Nanobody variants against a bacterial response regulatory domain-containing protein

Target, a response regulatory domain-containing protein from bacteria: MSVDGKLKILIVEDDEFLSGMYVTKFTLEGFVVNFAGDGEEGLRKAREVQPHLILLDVLLPKRDGFEVLQELKKDASTRSIPVILLTNLSQESDIKKGRELGAEDYLVKAYNIPSEVVAKVKARLGISMSAPHLPA

Starting nanobody, numbered sequentially along the chain: DVQLVESGGGLVQAGGSLRLSCAASGFTFSDTIMYWGRQAPGKGREWVSGISKDGSETAYASSVKGRFTISRDNAKNTLYLQMNNLKPEDTALYYCAKIDTGEKYNTDYWGQGTQVTVSS

Backbone model:
């Protein structure tokens, strides 16, 4: 459920500095942002919060992001939530795996500066920007 | 009660420098990742820079990288932004922030800001 008409983002990332940067940037863009520092917390919050989009790292403590993604897509209450993977894993086999498990997109951190990540999230959620450059 | 009080803004000519301060109270500053943001007249809010709890990691928006330096003094509960080689496009209300990444909703804690005006 949105808060005051704002869209909800869940960020699942174990690096506190990086996650704090994304929380700040998305908050400034008008989102309600929730954070999970490991894969088990990510699953729990996805179910409790019902975010409109999940930004999910693969390399996570307790459960990795592929396991989280698989569980989210198996559960009827969360399978419709778009999941964008944001991770340092850049091999073609990892990218293919993420897409086969149902990720909406796979973003390699080295190829995507934070402003680009924000723009791609906004485009997926149908939020217009002054100059959106992301494909639909 | 969380309080964030910015100071050090003012009018400066292009090419000049300013140092902003943010005095923090009401929370454990040394356990908190801190940020600077800004808002120019008629524009949306912009993330400027962030710093880790112990100051060992920093990040900058591309528009300010190489010109601005974020720092912190955990003994004084104070966050800083050194702004060098200022440009007219840096004109904005600058505010420091802490983001509570707690259980239910992120609660924004922002100061009221300090105005920076850069003339040509």
């Amino acid at each position: 459920m949105s808060v005051d008409g704002k869209l909800k983002i869940l960020i699942v990332e174990d690096d506190e500095f990086l996650s704090g940067m994304y929380v700040t940037k998305f908050t400034l863009e008008g989102f309600v942002v929730n954070f999970a520092g490991d894969g088990e917390e990510g699953l729990r919050k996805a179910r409790e919060v019902q975010p409109h989009l999940i930004l999910l790292d693969v390399l996570l403590p307790k459960r990795d992001g592929f396991e989280v993604l698989q569980e989210l897509k198996k559960d009827a209450s969360t399978r419709s939530i778009p999941v964008i993977l944001l991770t340092n894993l850049s091999q073609e086999s990892d990218i293919k795996k993420g897409r086969e498990l149902g990720a909406e997109d796979y973003l390699v951190k080295a190829y995507n500066i934070p402003s680009e990540v924000v723009a791609k999230v906004k485009a997926r959620l149908g939020i217009s920007m002054s100059a959106p450059h992301l494909p639909a | 009660d969380v309080q964030l009080v910015e100071s050090g803004g003012g009018l400066v000519q292009a090419g000049g420098s300013l140092r902003l301060s943010c005095a923090a109270s009401g929370f454990t500053f040394s356990d908190t990742i801190m940020y600077w943001g800004r808002q120019a007249p008629g524009k949306g809010r912009e993330w400027v820079s962030g710093i880790s709890k112990d100051g060992s990691e920093t990040a900058y928006a591309s528009s300010v990288k190489g010109r601005f330096t974020i720092s912190r003094d955990n003994a004084k509960n104070t966050l800083y932004l050194q702004m060098n080689n200022l440009k007219p496009e840096d004109t904005a209300l600058y505010y420091c922030a802490k983001i509570d990444t707690g259980e239910k909703y992120n609660t924004d804690y922002w100061g009221q800001g300090t105005q920076v005006t850069v003339s040509s």

All structures and changes in binding described here are computer predictions, with nothing measured in the lab.

Round 1. Mutating E to R at position 57, in the binder's CDR2, leaves the ranking about the same. E57 lies against target F17 but holds its negative charge close to target D15. Arginine keeps the F17 contact and forms a salt bridge with D15. However, the pose shifts and binder Y105 loses target V3, which may offset the better charge pairing. The starting design remains the best design so far.

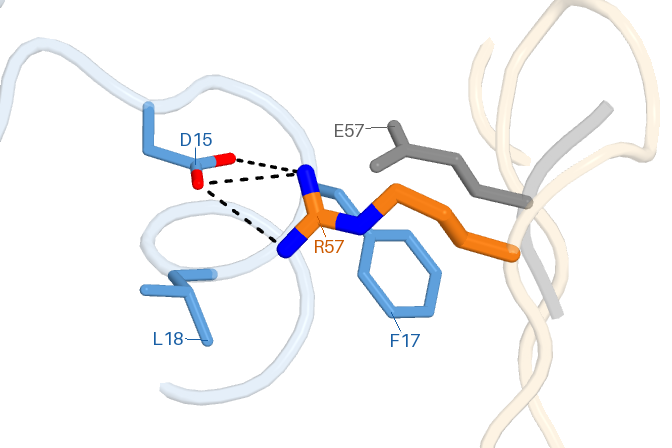
E to R at position 57 beside target D15, F17 and L18, with the old side chain in gray, the new one in orange and target residues in blue. Here and below, any dashes link polar atoms that lie close in one sampled model; the text counts only contacts that most of the models share.

Round 2. With E to W at position 57, the variant ranks far worse than the starting design. Tryptophan removes the like charge near target D15, but no reliable pose is predicted. Its rigid double ring may be too bulky beside target F17, where flexible glutamate and arginine both fit.

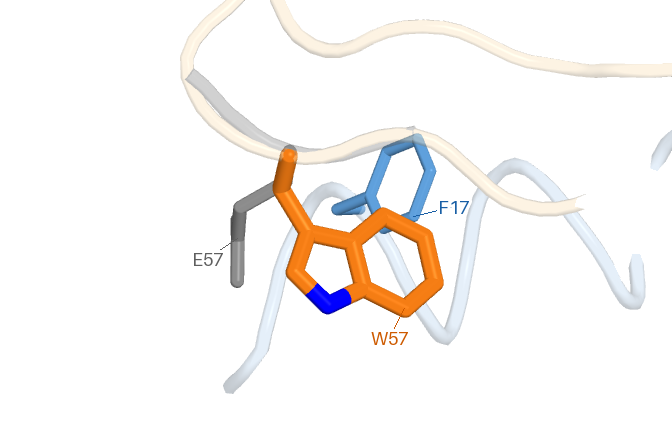
E to W at position 57, laid onto the earlier design's pose, with target F17.

Round 3. N to F at position 106, in CDR3, scores far below the starting design. N106 rests against target V33 in a strand, pairs with it backbone to backbone, and also hydrogen bonds to that backbone through its side chain. The variant cannot be placed with confidence, plausibly because phenylalanine has no polar group to replace the amide.

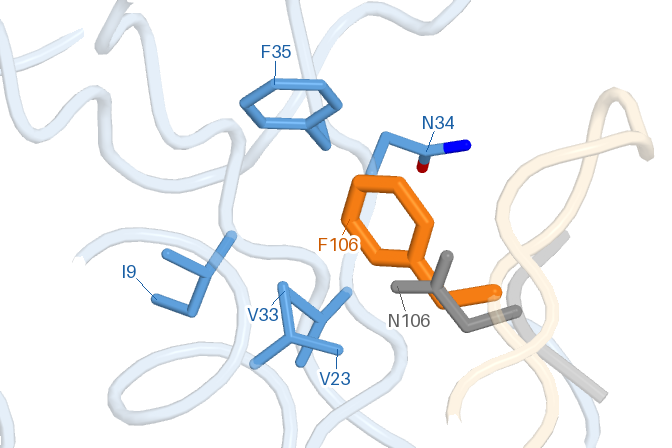
N to F at position 106, laid onto the earlier design's pose, with target I9, V23, V33, N34 and F35.

Round 4. N to W at position 106 also ranks far worse and gives no dependable pose. Tryptophan can donate a hydrogen bond, but its large ring probably cannot present that donor to the backbone of target V33 as the short asparagine does.

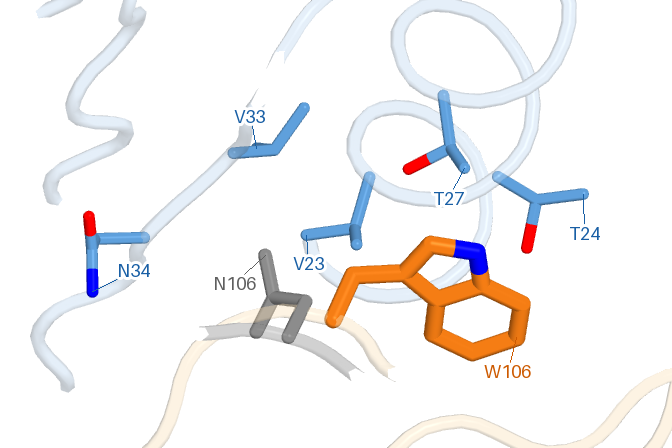
N to W at position 106, with target V23, T24, T27, V33 and N34.

Round 5. Changing K to H at position 53, in CDR2, puts the variant far below the starting design. K53 forms a salt bridge with target E16. Histidine is shorter and mostly uncharged at neutral pH, so loss of that pairing is a likely cause, although the new pose is too uncertain to show it.

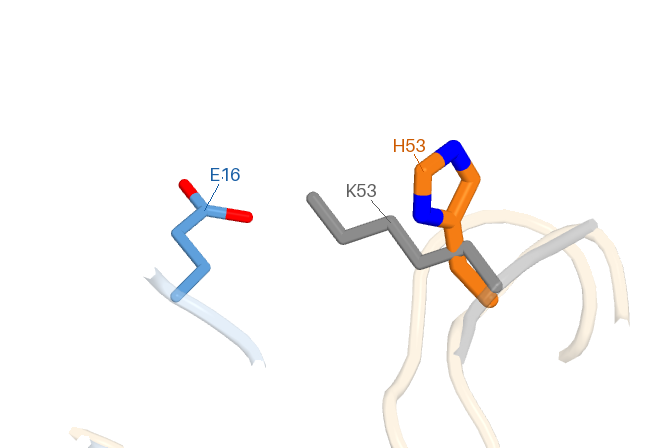
K to H at position 53, laid onto the earlier design's pose, with target E16.

Round 6. I to L at position 33, in CDR1, ranks worse. Binder I33 sits against target E16 and F17 on a helix, while the leucine variant has no trustworthy placement. The two side chains are equal in size and similarly hydrophobic, which suggests that isoleucine's branching near the backbone matters for the fit.

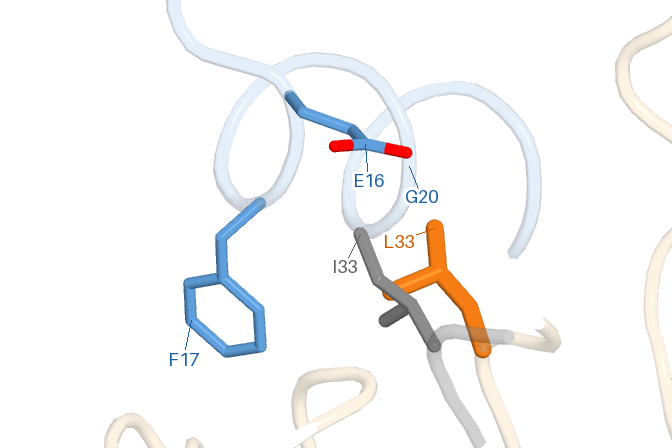
I to L at position 33, with target E16, F17 and G20.

Round 7. The mutation I to Y at position 99, in CDR3, scores far below the starting design. I99 makes close contact with target V23 and T24 on the helix. The variant's pose is unresolved, and a reasonable inference is that this spot has too little room for a long aromatic side chain.

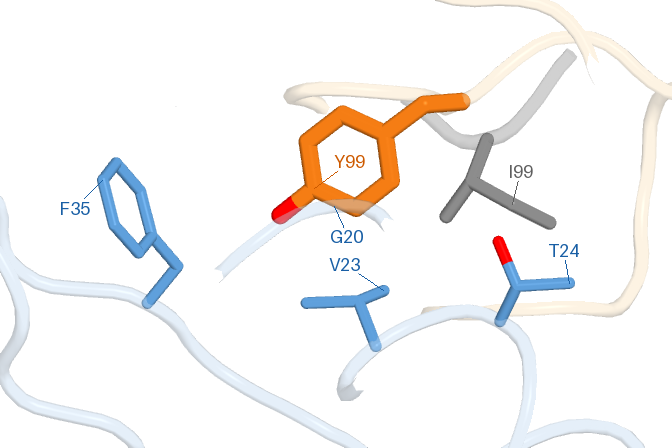
I to Y at position 99, laid onto the earlier design's pose, with target G20, V23, T24 and F35.

Round 8. With E to Y at position 103, in CDR3, the design ranks worse. E103 only grazes target N34 and K45, and the variant yields no reliable pose, so the contacts do not explain the drop well. A negative charge near target K45 may help at a distance.

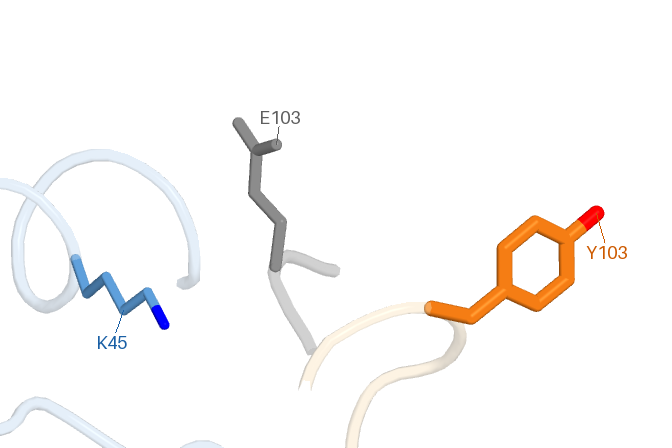
E to Y at position 103, laid onto the earlier design's pose, with target K45.

Round 9. N to G at position 106 ranks far worse, again without a credible pose. Glycine could still make the backbone pairing with target V33, but it removes the side chain and makes the loop more flexible. Since both smaller and larger replacements fare badly, crowding cannot be the whole explanation, and asparagine's own hydrogen bond and fit appear to matter.

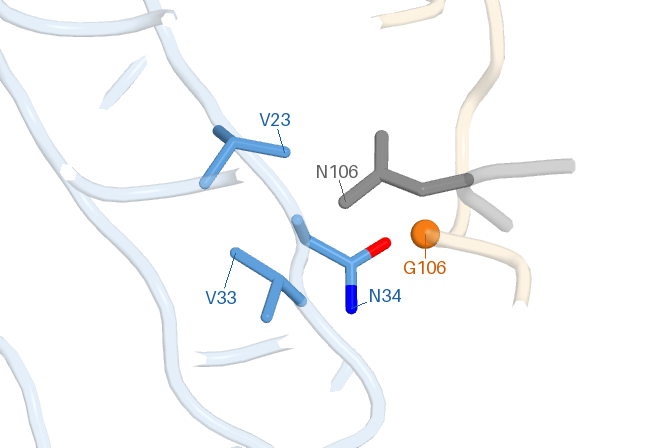
N to G at position 106, with target V23, V33 and N34.

Round 10. T to Y at position 101, in CDR3, scores above the starting design. Threonine contacts target V23, and tyrosine keeps that contact while reaching target F35 on the strand. Binder E103 also gains a salt bridge with target R44. The wider hydrophobic contact and the new charge pair may both contribute. This variant becomes the best design so far.

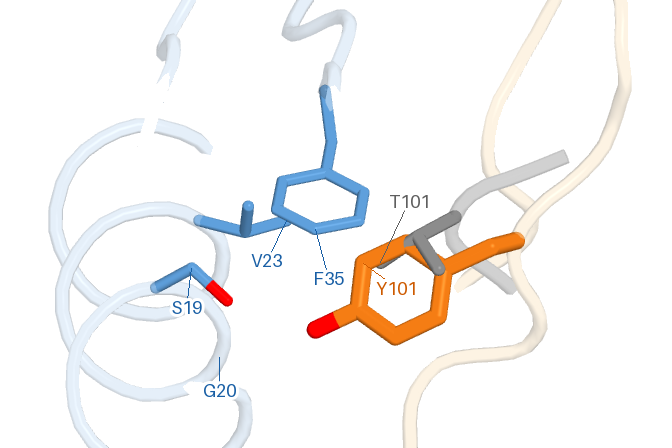
T to Y at position 101, with target S19, G20, V23 and F35.

Round 11. E to R at position 57, now made on the design carrying Y101, ranks better. As in round 1, arginine stays against target F17 and replaces the repulsion from target D15 with a salt bridge. Binder E103 also comes near the like-charged target E41. The different outcome suggests that Y101 helps hold a pose in which the bridge pays off. R57 is carried forward.

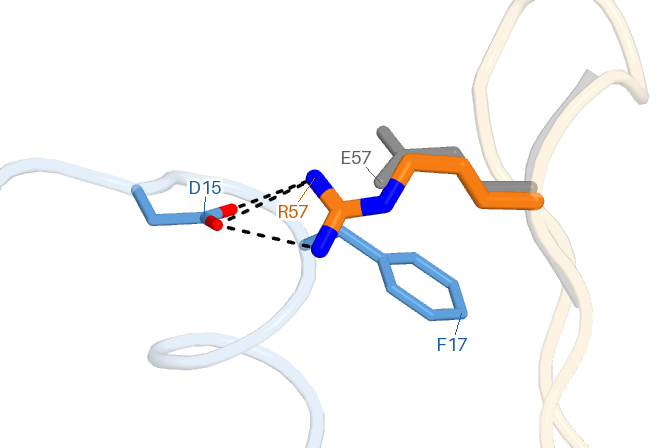
E to R at position 57, with target D15 and F17.

Round 12. Mutating I to T at position 51, in CDR2, gives a variant that scores below the best design so far. Either residue only brushes target F17, and the like-charge approach of binder E103 to target E41 disappears, so the contacts do not account for the result. The smaller, polar threonine may support the loop less well from within the nanobody.

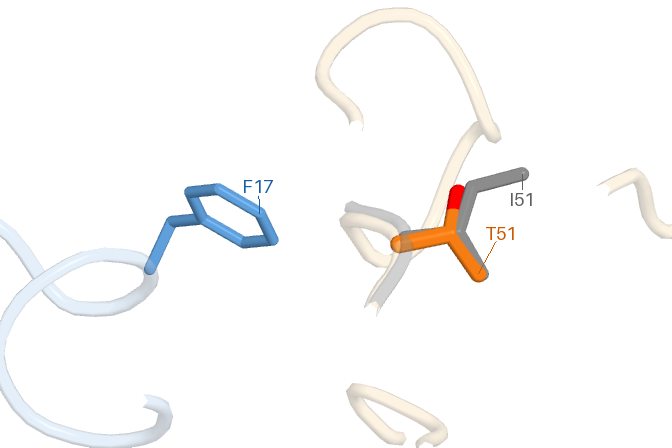
I to T at position 51, with target F17.

Round 13. D to L at position 108, in CDR3, ranks better. Aspartate makes only marginal contact with target T27, whereas leucine settles against target T24, T27 and L28. A nonpolar side chain probably suits their methyl groups better than a carboxylate does. Nearby, binder N106 gains contact with target V23 and regains its backbone pairing with target V33, and binder I99 trades target T24 for G20. Binder Y101 loses target V23, and binder E103 is no longer close to target E41. L108 joins Y101 and R57 in the best design so far.

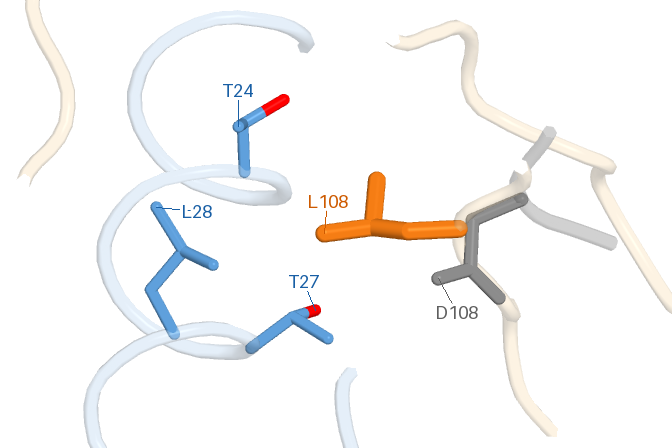
D to L at position 108, with target T24, T27 and L28.

Round 14. S to V at position 52, in CDR2, scores below the best design so far. Both residues touch target F17, but with valine the hydrogen bond from binder Y35 to the backbone of target G20 is lost. The branched side chain may nudge the binder enough to break that bond.

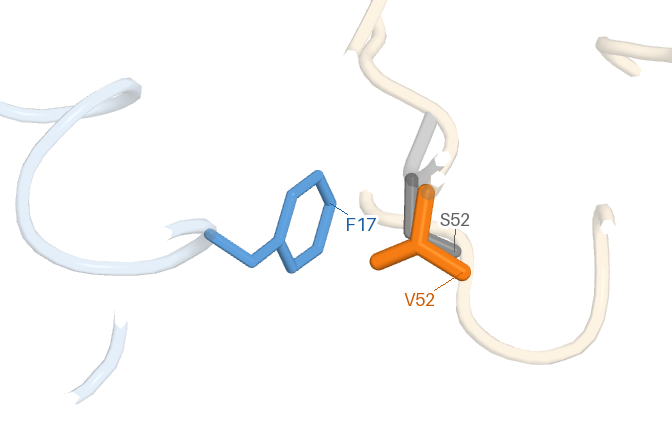
S to V at position 52, with target F17.

Round 15. With Y to K at position 35, in CDR1, the design ranks worse. Binder Y35 lies against target G20 and T24 and hydrogen bonds to the G20 backbone, while lysine keeps only the T24 contact. Glycine leaves the helix backbone exposed, and a flat ring tipped with a hydroxyl seems to suit that surface better than a flexible, charged chain.

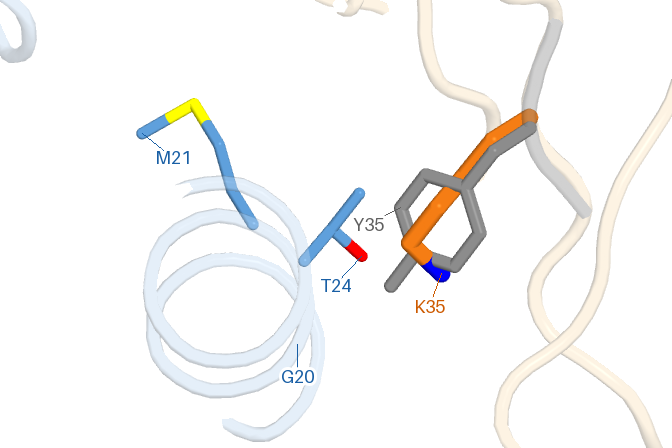
Y to K at position 35, with target G20, M21 and T24.

Round 16. Y to L at position 101 scores about level with the best design so far. Here tyrosine contacts target F35, and leucine contacts both V23 and F35. Binder Y35 picks up target M21, and binder E103 forms a salt bridge with target K45 while nearing the like-charged target E41. Meanwhile, binder I99, Y105 and N106 lose target G20, V32 and V23, respectively. These changes seem to cancel out, and Y101 stays.

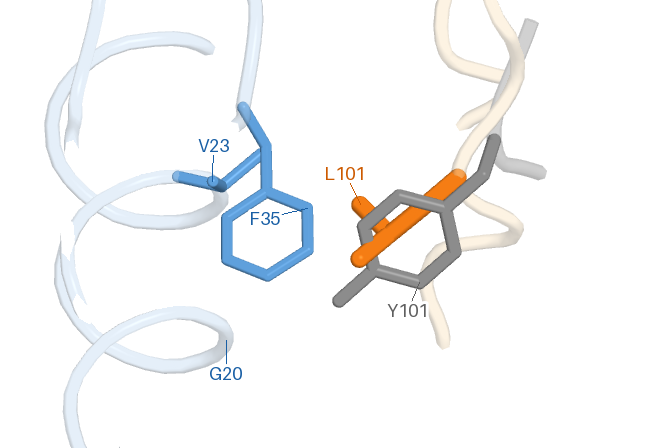
Y to L at position 101, with target G20, V23 and F35.

Round 17. Changing Y to I at position 105, in CDR3, leaves the ranking essentially unchanged. Tyrosine rests on target V32, and isoleucine keeps that contact and adds target V3. Hydrophobic contact appears to be enough here, with or without a ring. Y105 is retained.

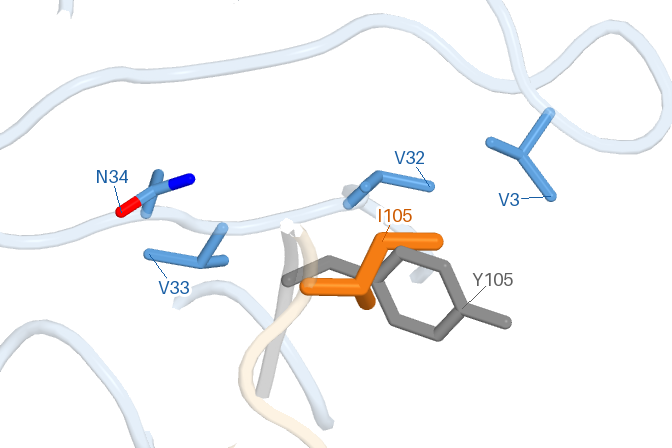
Y to I at position 105, with target V3, V32, V33 and N34.

Round 18. K to N at position 53 ranks worse. The salt bridge with target E16 disappears, asparagine finds no lasting contact of its own, and binder N106 loses target V23. Together with the histidine result in round 5, this points to a need for lysine's reach and positive charge.

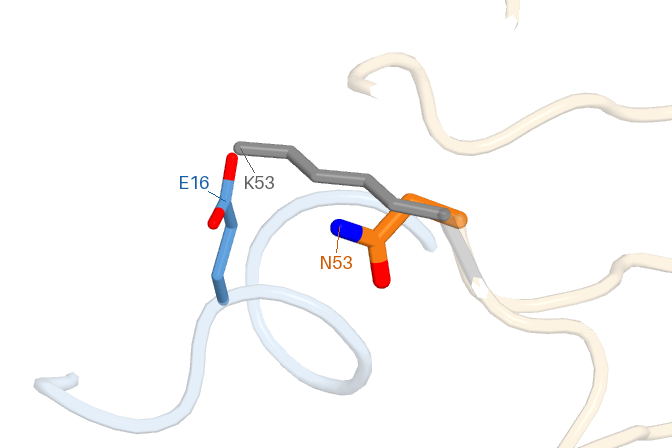
K to N at position 53, with target E16.

The best design overall comes from round 13 and combines E to R at position 57, T to Y at position 101 and D to L at position 108. It ranks far better than the starting design, and its interface is predicted with confidence.

Final nanobody: DVQLVESGGGLVQAGGSLRLSCAASGFTFSDTIMYWGRQAPGKGREWVSGISKDGSRTAYASSVKGRFTISRDNAKNTLYLQMNNLKPEDTALYYCAKIDYGEKYNTLYWGQGTQVTVSS

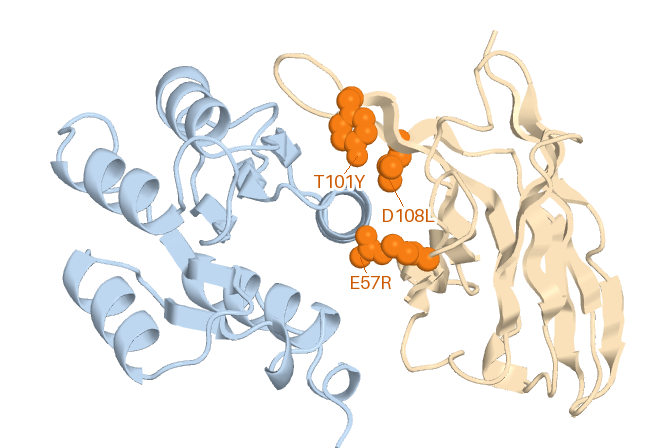
The whole final complex, with the target in pale blue, the binder in pale orange and the side chains that differ from the start as orange spheres.

The predictions favor a binder that covers the target's helix from E16 to L28 and pairs with the neighboring strand from V32 to F35. At the acidic end of this site they favor long, positive side chains, with binder K53 facing target E16 and binder R57 facing target D15, although arginine ranks better only once Y101 is present. Binder I33, S52, R57 and A59 gather around target F17, where isoleucine is preferred to leucine at 33 and serine to valine at 52.

Along the helix, the favored side chains are mostly hydrophobic. Binder Y35 hydrogen bonds to the backbone of target G20, binder I99 covers target G20 and V23, and binder L108 covers target T24, T27 and L28. The binder's framework residues W47 and R45 also contact this helix but are untested. At the strand, the predictions strongly favor asparagine at 106 for its bonds to target V33, alongside a backbone hydrogen bond from binder K104 to target N34. There is more latitude at binder position 101, where tyrosine and leucine both reach target F35, and at 105, where tyrosine and isoleucine both cover target V32.

The predictions argue most strongly against tryptophan at 57, tyrosine at 99, histidine at 53, and an aromatic residue or glycine at 106. They also disfavor asparagine at 53, lysine at 35 and aspartate at 108. Binder I51 and E103 are best kept too, since the replacements tried rank worse even though neither residue makes much direct contact when it is mutated.